Designing a nanobody against desulfoferrodoxin

Target, desulfoferrodoxin: MKFYICNHCGNIIAYVKSSGVPVVCCGEKMQELVPNTTDAAVEKHVPVIQIDGAKVTVTVGSAEHPMIPEHYIQWIALATRQGNQRKELEAGQKPQAEFMLCEGDEVEAAYAYCNLHGLWKAEP

Starting nanobody, numbered sequentially along the chain: QVQLVESGGGLVQAGGSLRLSCAVSGRTDSILLVGWFRQAPGKEREFVATIVWSDGDTLYADSVKGRFTISRDTAKNMVFLQMNSLKIEDTALYYCAVRTPGGNIVGSIPHQYDYWGQGTQVTVSS

Structure prediction before any mutation:
Amino acid sequence: MKFYICNHCGNIIAYVKSSGVPVVCCGEKMQELVPNTTDAAVEKHVPVIQIDGAKVTVTVGSAEHPMIPEHYIQWIALATRQGNQRKELEAGQKPQAEFMLCEGDEVEAAYAYCNLHGLWKAEP
Amino acid sequence: QVQLVESGGGLVQAGGSLRLSCAVSGRTDSILLVGWFRQAPGKEREFVATIVWSDGDTLYADSVKGRFTISRDTAKNMVFLQMNSLKIEDTALYYCAVRTPGGNIVGSIPHQYDYWGQGTQVTVSS
Repeated sequence: MKFYICNHCGNIIAYVKSSGVPVVCCGEKMQELVPNTTDAAVEKHVPVIQIDGAKVTVTVGSAEHPMIPEHYIQWIALATRQGNQRKELEAGQKPQAEFMLCEGDEVEAAYAYCNLHGLWKAEP
Repeated sequence: QVQLVESGGGLVQAGGSLRLSCAVSGRTDSILLVGWFRQAPGKEREFVATIVWSDGDTLYADSVKGRFTISRDTAKNMVFLQMNSLKIEDTALYYCAVRTPGGNIVGSIPHQYDYWGQGTQVTVSS
């Protein structure tokens, strides 16, 4: 699963279906958010995936990330074999999201976006 | 309303160092981020570094990482940019900027900052 950002306005997209043609935002091609590349505390940013039956809990991270307006986890995405889910967070909330899997589905990756330190990814 | 005054710019040889200062005044009780941006002639304003006012966490542009250090003094409402190992490409007008509460915040995006200083010129000579 890939995400892209506009460095001028801050818009973030993910393709439902990619044609291979780049998206232009604010006069420039949108930049791919490459996970796990920002020089910041790994223990606060890399998602932790807990799977209990059909329930998947994603917490960010093994040390709790701040949740203040200028520095928080804005959303968590879960990629699975059958699709994907995304939950938005607000400042002041726990940096955590819960997801339910359909029968026969499997977790492939979890993503977390920090509005200061960018995109972070973990695999089960 | 927040006012910002940059200082510390000047002419420096490549490989040299400068320390920029930003004095923040006015309504300072709502500061969330203070960042440094720069603009070279004929180019768009680009992100340099930002600091979270409350906890001191930082973000740097890749082009300055390892060479520049942002810091703050919350008691004096000051923000600093220590610039080491300066390159000719660092020549620009340097601005400090403040983000206050409201809406979506992405600390590297210039449009996300509400108040701006007038800038201080940094010129790096060979």

All structures and effects on binding described here were computed, and none was tested by experiment.

1. The first candidate carried L33->K/N104->H, and computed binding went down sharply from that of the starting design. In CDR1, L33 had rested against the target's E70, while N104 in CDR3 had hydrogen-bonded to the target's Q74. A lysine near a glutamate might seem attractive, but no reliable binding arrangement emerged, and the blame could not be divided between the mutations. The starting sequence remained the best design so far.

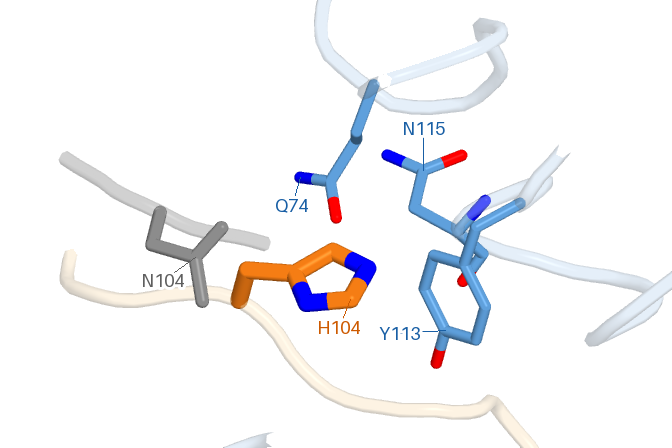
N104->H beside target residues Q74, Y113 and N115, with the old side chain in gray, the new one in orange and the target's residues in blue. Here and below, any dashes link polar atoms that lie close in one sampled model; the text goes by what most predictions agree on, which may be fewer bonds.

2. N104->S, made alone in CDR3, left computed binding essentially unchanged. Serine preserved the hydrogen bond to the target's Q74, and the backbone of the neighboring binder residue I105 gained one to the same glutamine. A smaller polar side chain could apparently do the job of asparagine, but it offered no clear advantage and was not kept.

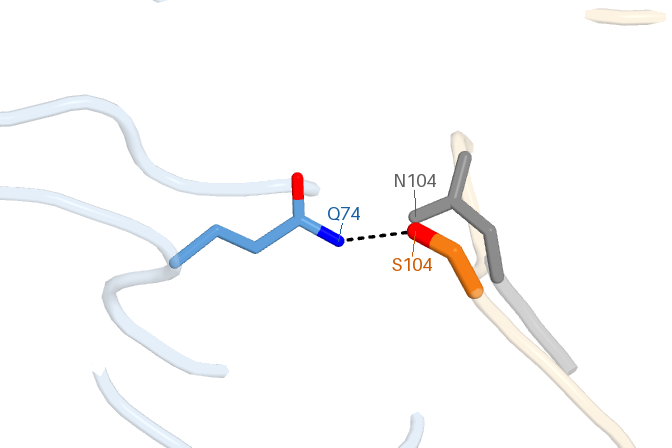
N104->S shown with the target's Q74.

3. H111->R in CDR3 was predicted to boost binding. Histidine had only grazed the target's H8, whereas the longer arginine also came within light contact of the target's C9 and C26. Its reach may have helped, although such faint contacts hardly explained the gain. The binder's S54 meanwhile lost its hydrogen bond to the target's E70. This candidate became the best design so far.

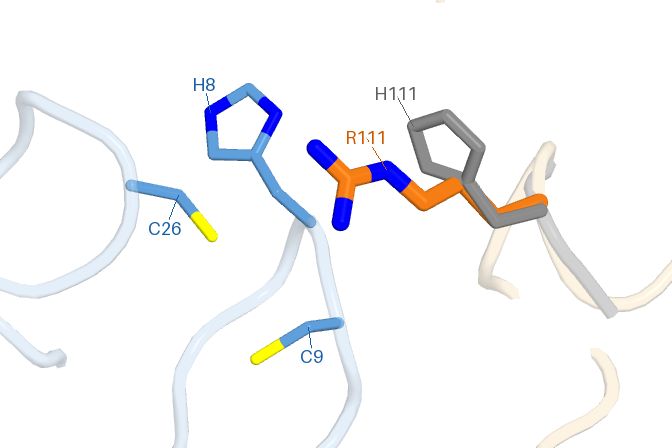
H111->R near target residues H8, C9 and C26.

4. For L32->A in CDR1, the predicted effect was strongly negative. Leucine had lain against the target's E70, and with alanine the nanobody could not be placed on the target with confidence. Glutamate has a nonpolar stem beneath its charged tip, and a lone methyl group was probably too short to cover it. L32 was retained.

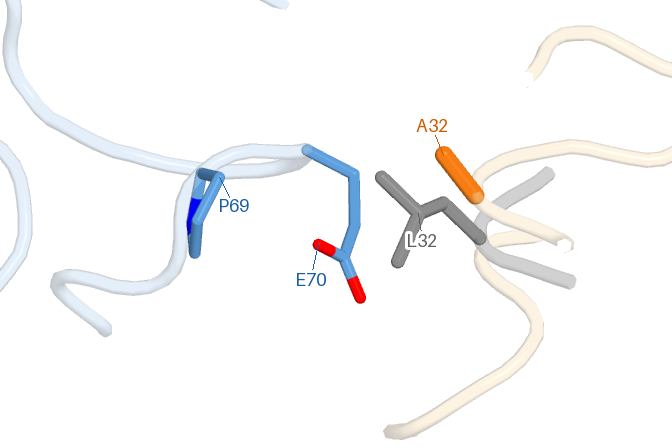
L32->A with the target's P69 and E70.

5. With S108->R in CDR3, computed binding went up. Serine had made no consistent contact with the target, while arginine just reached the target's N7. A long, flexible side chain rich in hydrogen-bond donors plausibly suited this polar loop residue, though the contact was too light to settle the matter. R108 joined R111 in the best design so far.

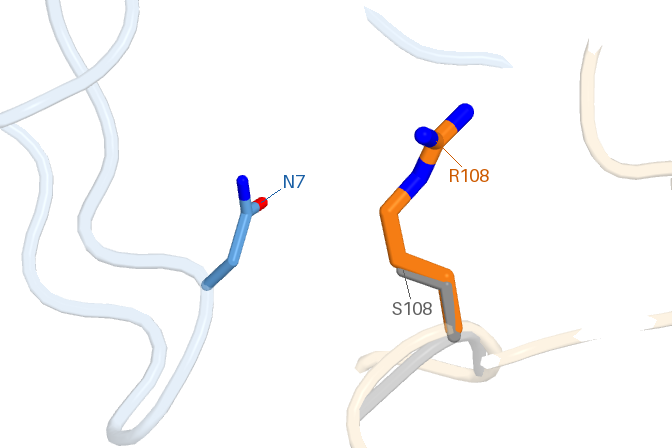
S108->R next to the target's N7.

6. L32->I was predicted to diminish binding greatly. Isoleucine sat against the target's E70 just as leucine had, so the contacts did not account for the loss. Taken with the alanine result, this suggested that the CDR1 position depended on the particular shape of leucine, which branches farther from the backbone than isoleucine does. The mutation was dropped.

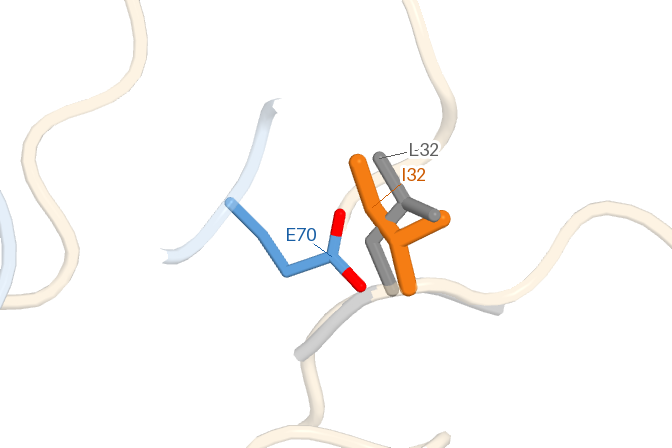
L32->I alongside the target's E70.

7. T58->S in CDR2 had a roughly neutral predicted effect. Both residues hydrogen-bonded to the target's H117 through their backbone, which probably explained why removing threonine's methyl group mattered so little. The best design so far kept T58.

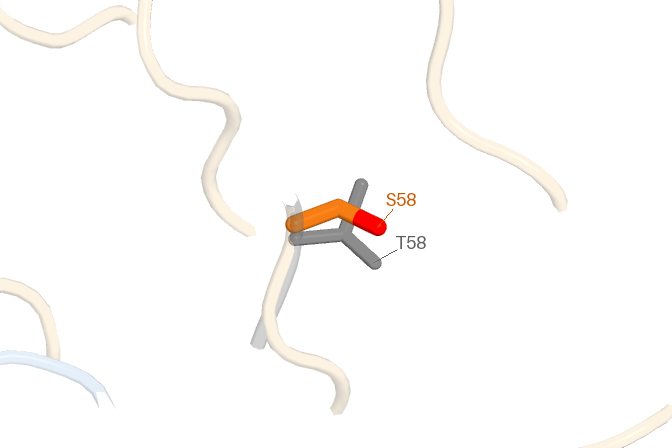
T58->S, with no target residue near enough to be drawn.

8. The next candidate combined L59->S/I105->Y, and computed binding went down steeply. In CDR2, the nonpolar contact of L59 with the target's L116 gave way to a serine hydrogen bond to that residue's backbone. In CDR3, I105 had lain against the target's P69 and E70 and made a backbone hydrogen bond to its N115. Tyrosine stayed against E70 and bonded to the backbones of P69 and E70, while its own backbone bonded to the target's Q74 instead. The binder's L33 also met the target's L116, and its S54 regained the bond to E70. The new polar contacts apparently could not replace the original nonpolar fit, though neither mutation was isolated. Both were discarded.

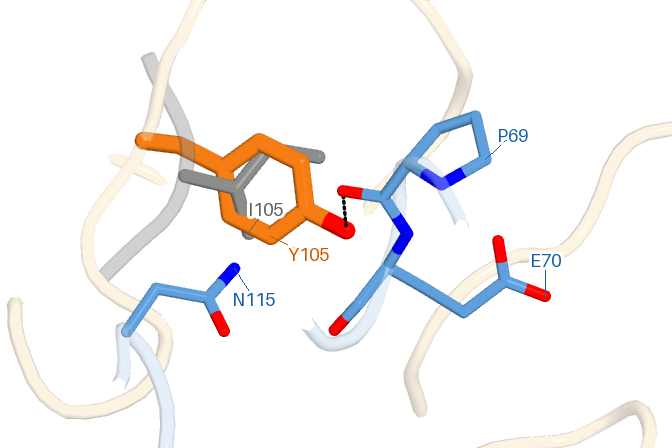
I105->Y among target residues P69, E70 and N115.

9. L59->F on its own had a strongly negative predicted effect. Where leucine had nestled against the target's L116, phenylalanine yielded no trustworthy model of the complex. Hydrophobicity alone seemed insufficient at this CDR2 position, perhaps because a broad, rigid ring could not fit where leucine did. L59 stayed.

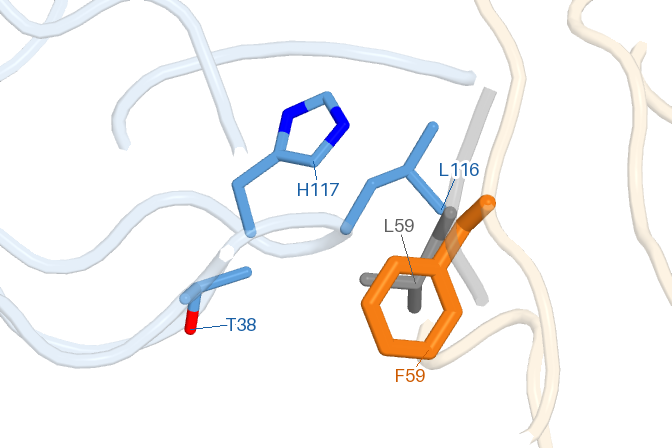
L59->F with the target's T38, L116 and H117.

10. Together, T50->W/I105->K were predicted to diminish binding severely. T50 in CDR2 had only brushed the target's L116, and I105 had covered the target's P69 and E70. The candidate's position on the target was too uncertain for new contacts to be read. Tryptophan may have crowded the interface, or lysine may have put a charge where a nonpolar group fitted better. Neither was carried forward.

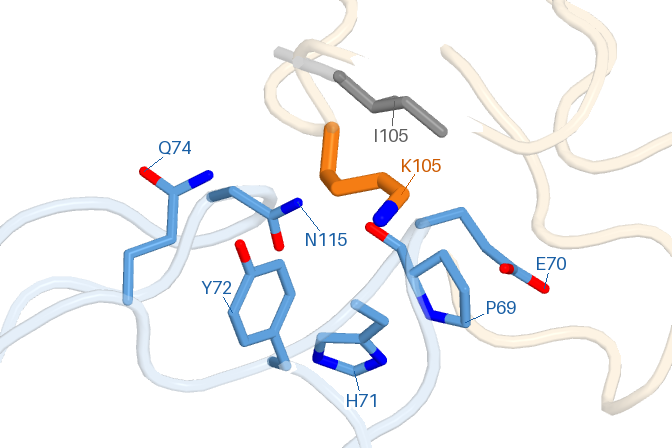
I105->K, laid onto the earlier design's pose, with target residues P69, E70, H71, Y72, Q74 and N115.

11. After N104->I/P110->S, both in CDR3, computed binding went down. Isoleucine's side chain could not hydrogen-bond to the target's Q74 and merely skimmed it, while position 110 had no lasting target contact before or after. Hydrogen bonds appeared from the binder's S54, I105 and G107 to the target's E70, Q74 and N115, respectively. Since serine had been tolerated at 104, lost polarity was a plausible cause, but removing proline might also have loosened the loop. The pair was set aside.

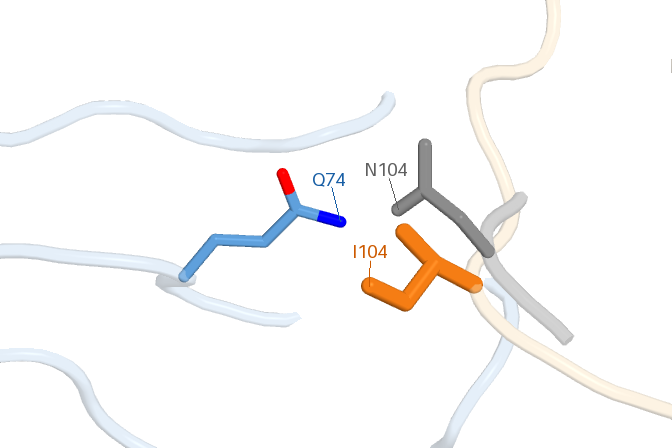
N104->I beside the target's Q74.

12. L59->P sent computed binding far down. Proline touched the target's L116 as leucine had, and its H117 too, but the adjacent binder residue T58 lost its backbone hydrogen bond to H117. Farther away, the binder's N104 switched from the target's Q74 to Y72, its framework residue E44 moved from near the target's E28 onto H8, and its S54 bonded to the target's E70. Proline restricts the backbone and lacks an amide hydrogen, so it may have distorted CDR2 and shifted the whole interface. It was not adopted.

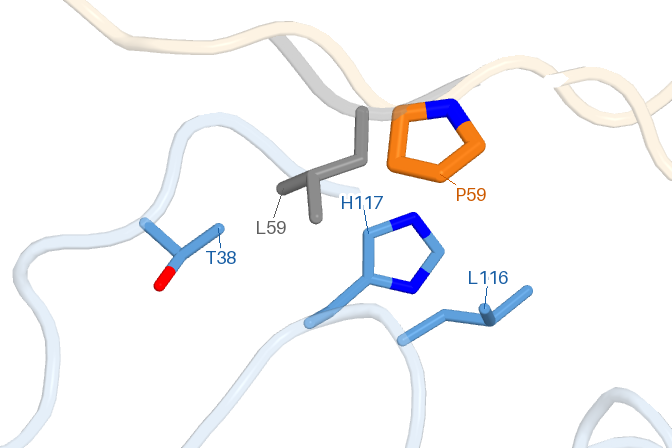
L59->P near target residues T38, L116 and H117.

13. The predicted effect of S54->G/L59->I, both in CDR2, was heavily negative. S54 had been in marginal contact with the target's I68 and E70, and L59 had pressed on the target's L116. No dependable bound structure was obtained. Isoleucine's different branching was a reasonable suspect, given the other results at 59, but glycine could also have made the loop too flexible. The best design so far stood.

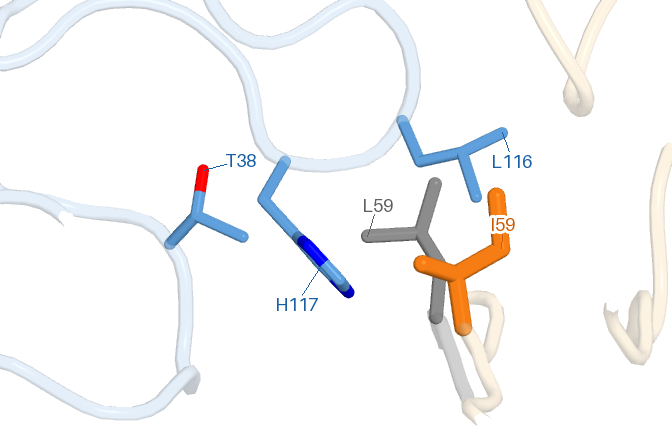
L59->I shown with the target's T38, L116 and H117.

14. L59->F/R111->S was predicted to diminish binding by a wide margin. The candidate replaced both the leucine that met the target's L116 and the arginine that lightly touched its H8, C9 and C26, and it found no convincing placement. Because L59->F alone had done the same, the phenylalanine was probably enough to explain the result, leaving the cost of the serine unknown. Both mutations were rejected.

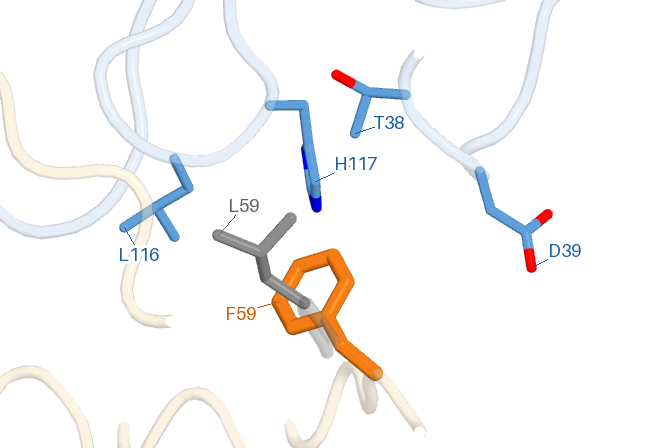
L59->F among target residues T38, D39, L116 and H117.

15. With I109->V in CDR3, computed binding went down sharply. Isoleucine had leaned on the target's N7 and H8, whereas valine lay against H8, C9 and G10. The binder's I105 and G107 gained backbone hydrogen bonds, and its E44 no longer sat close to the target's like-charged E28. Those changes looked favorable, so the contacts explained the loss poorly, although the missing contact with N7 may have mattered. I109 was kept.

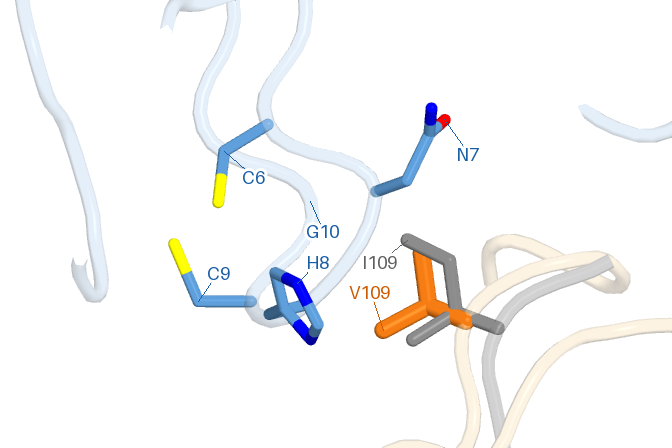
I109->V beside the target's C6, N7, H8, C9 and G10.

16. For V52->I/I105->F, the predicted effect was large and negative. V52 in CDR2 had rested on the target's E70, and I105 on both P69 and E70. Enlarging two side chains around the same glutamate may have overfilled the space, but the modeled complex was too uncertain to show this or to single out either mutation. Neither was retained.

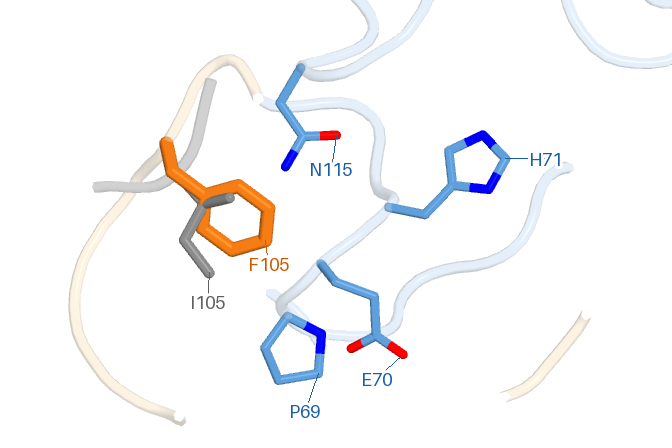
I105->F with target residues P69, E70, H71 and N115.

17. T58->V/I105->F was predicted to diminish binding. Valine preserved the backbone hydrogen bond to the target's H117. Phenylalanine still covered the target's P69 and E70 but lacked isoleucine's backbone bond to N115. The binder's D57 lost its hydrogen bond to the target's H71, and its N104 traded the target's Q74 for Y72, while the binder's S54 and V106 picked up contacts with the target's E70 and I5, respectively. The ring may have displaced CDR3, though a contribution from valine could not be excluded. The candidate was dropped.

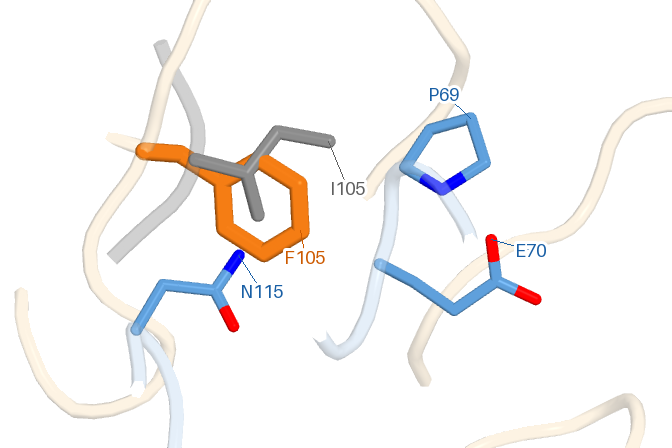
I105->F next to the target's P69, E70 and N115.

18. With D55->E/V106->I, computed binding went up. In CDR2, D55 had scarcely reached the target's I68 and H71. Glutamate, longer by one methylene group, lay against the target's P66 and I68 and hydrogen-bonded to H71. In CDR3, V106 had only grazed the target's Y113 and N115, whereas isoleucine settled against its G10. Each mutation seemed to close a gap while preserving the residue's chemistry, but their separate contributions were unknown. Both were kept.

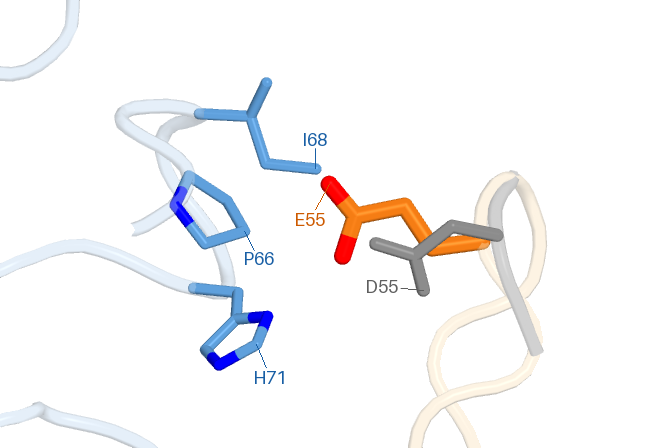
D55->E with target residues P66, I68 and H71.

The best design overall was candidate 18, which carried D55->E/V106->I/S108->R/H111->R and was predicted to bind far better than the starting nanobody. In its confidently modeled interface, R108 hydrogen-bonded to the target's N7, and R111 rested against the target's C9.

Final sequence: QVQLVESGGGLVQAGGSLRLSCAVSGRTDSILLVGWFRQAPGKEREFVATIVWSEGDTLYADSVKGRFTISRDTAKNMVFLQMNSLKIEDTALYYCAVRTPGGNIIGRIPRQYDYWGQGTQVTVSS

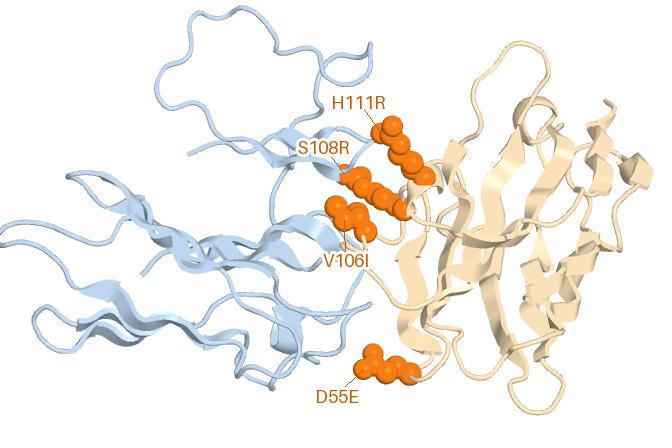
The whole final complex, with the target in pale blue, the binder in pale orange and the side chains that differ from the start as orange spheres.

Against this target, the predictions favored a core of closely fitted aliphatic side chains. The binder's L32, L33, V52 and I105 gathered around the target's E70, its L59 met the target's L116 and H117, and its I109 met the target's N7 and H8. Single mutations gave the clearest support for leucine at 32 and 59 and isoleucine at 109. The case for L33, V52 and I105 was less direct, since they changed only in pairs.

Around that core, the predictions favored polar partners and added reach. On the binder, this meant acidic residues at 55 and 57 for the target's H71, asparagine or serine at 104 for its Q74, and an undisturbed backbone at 58 for its H117. Computed binding went up when residues with little or no contact were lengthened: arginine at 108, arginine at 111, and glutamate at 55 together with isoleucine at 106.

The predictions argued against shrinking or reshaping the aliphatic core, even conservatively, against proline or phenylalanine at 59, and, more tentatively, against aromatic residues or lysine at 105. Extra hydrogen bonds were a poor guide on their own, since several candidates gained them while computed binding went down.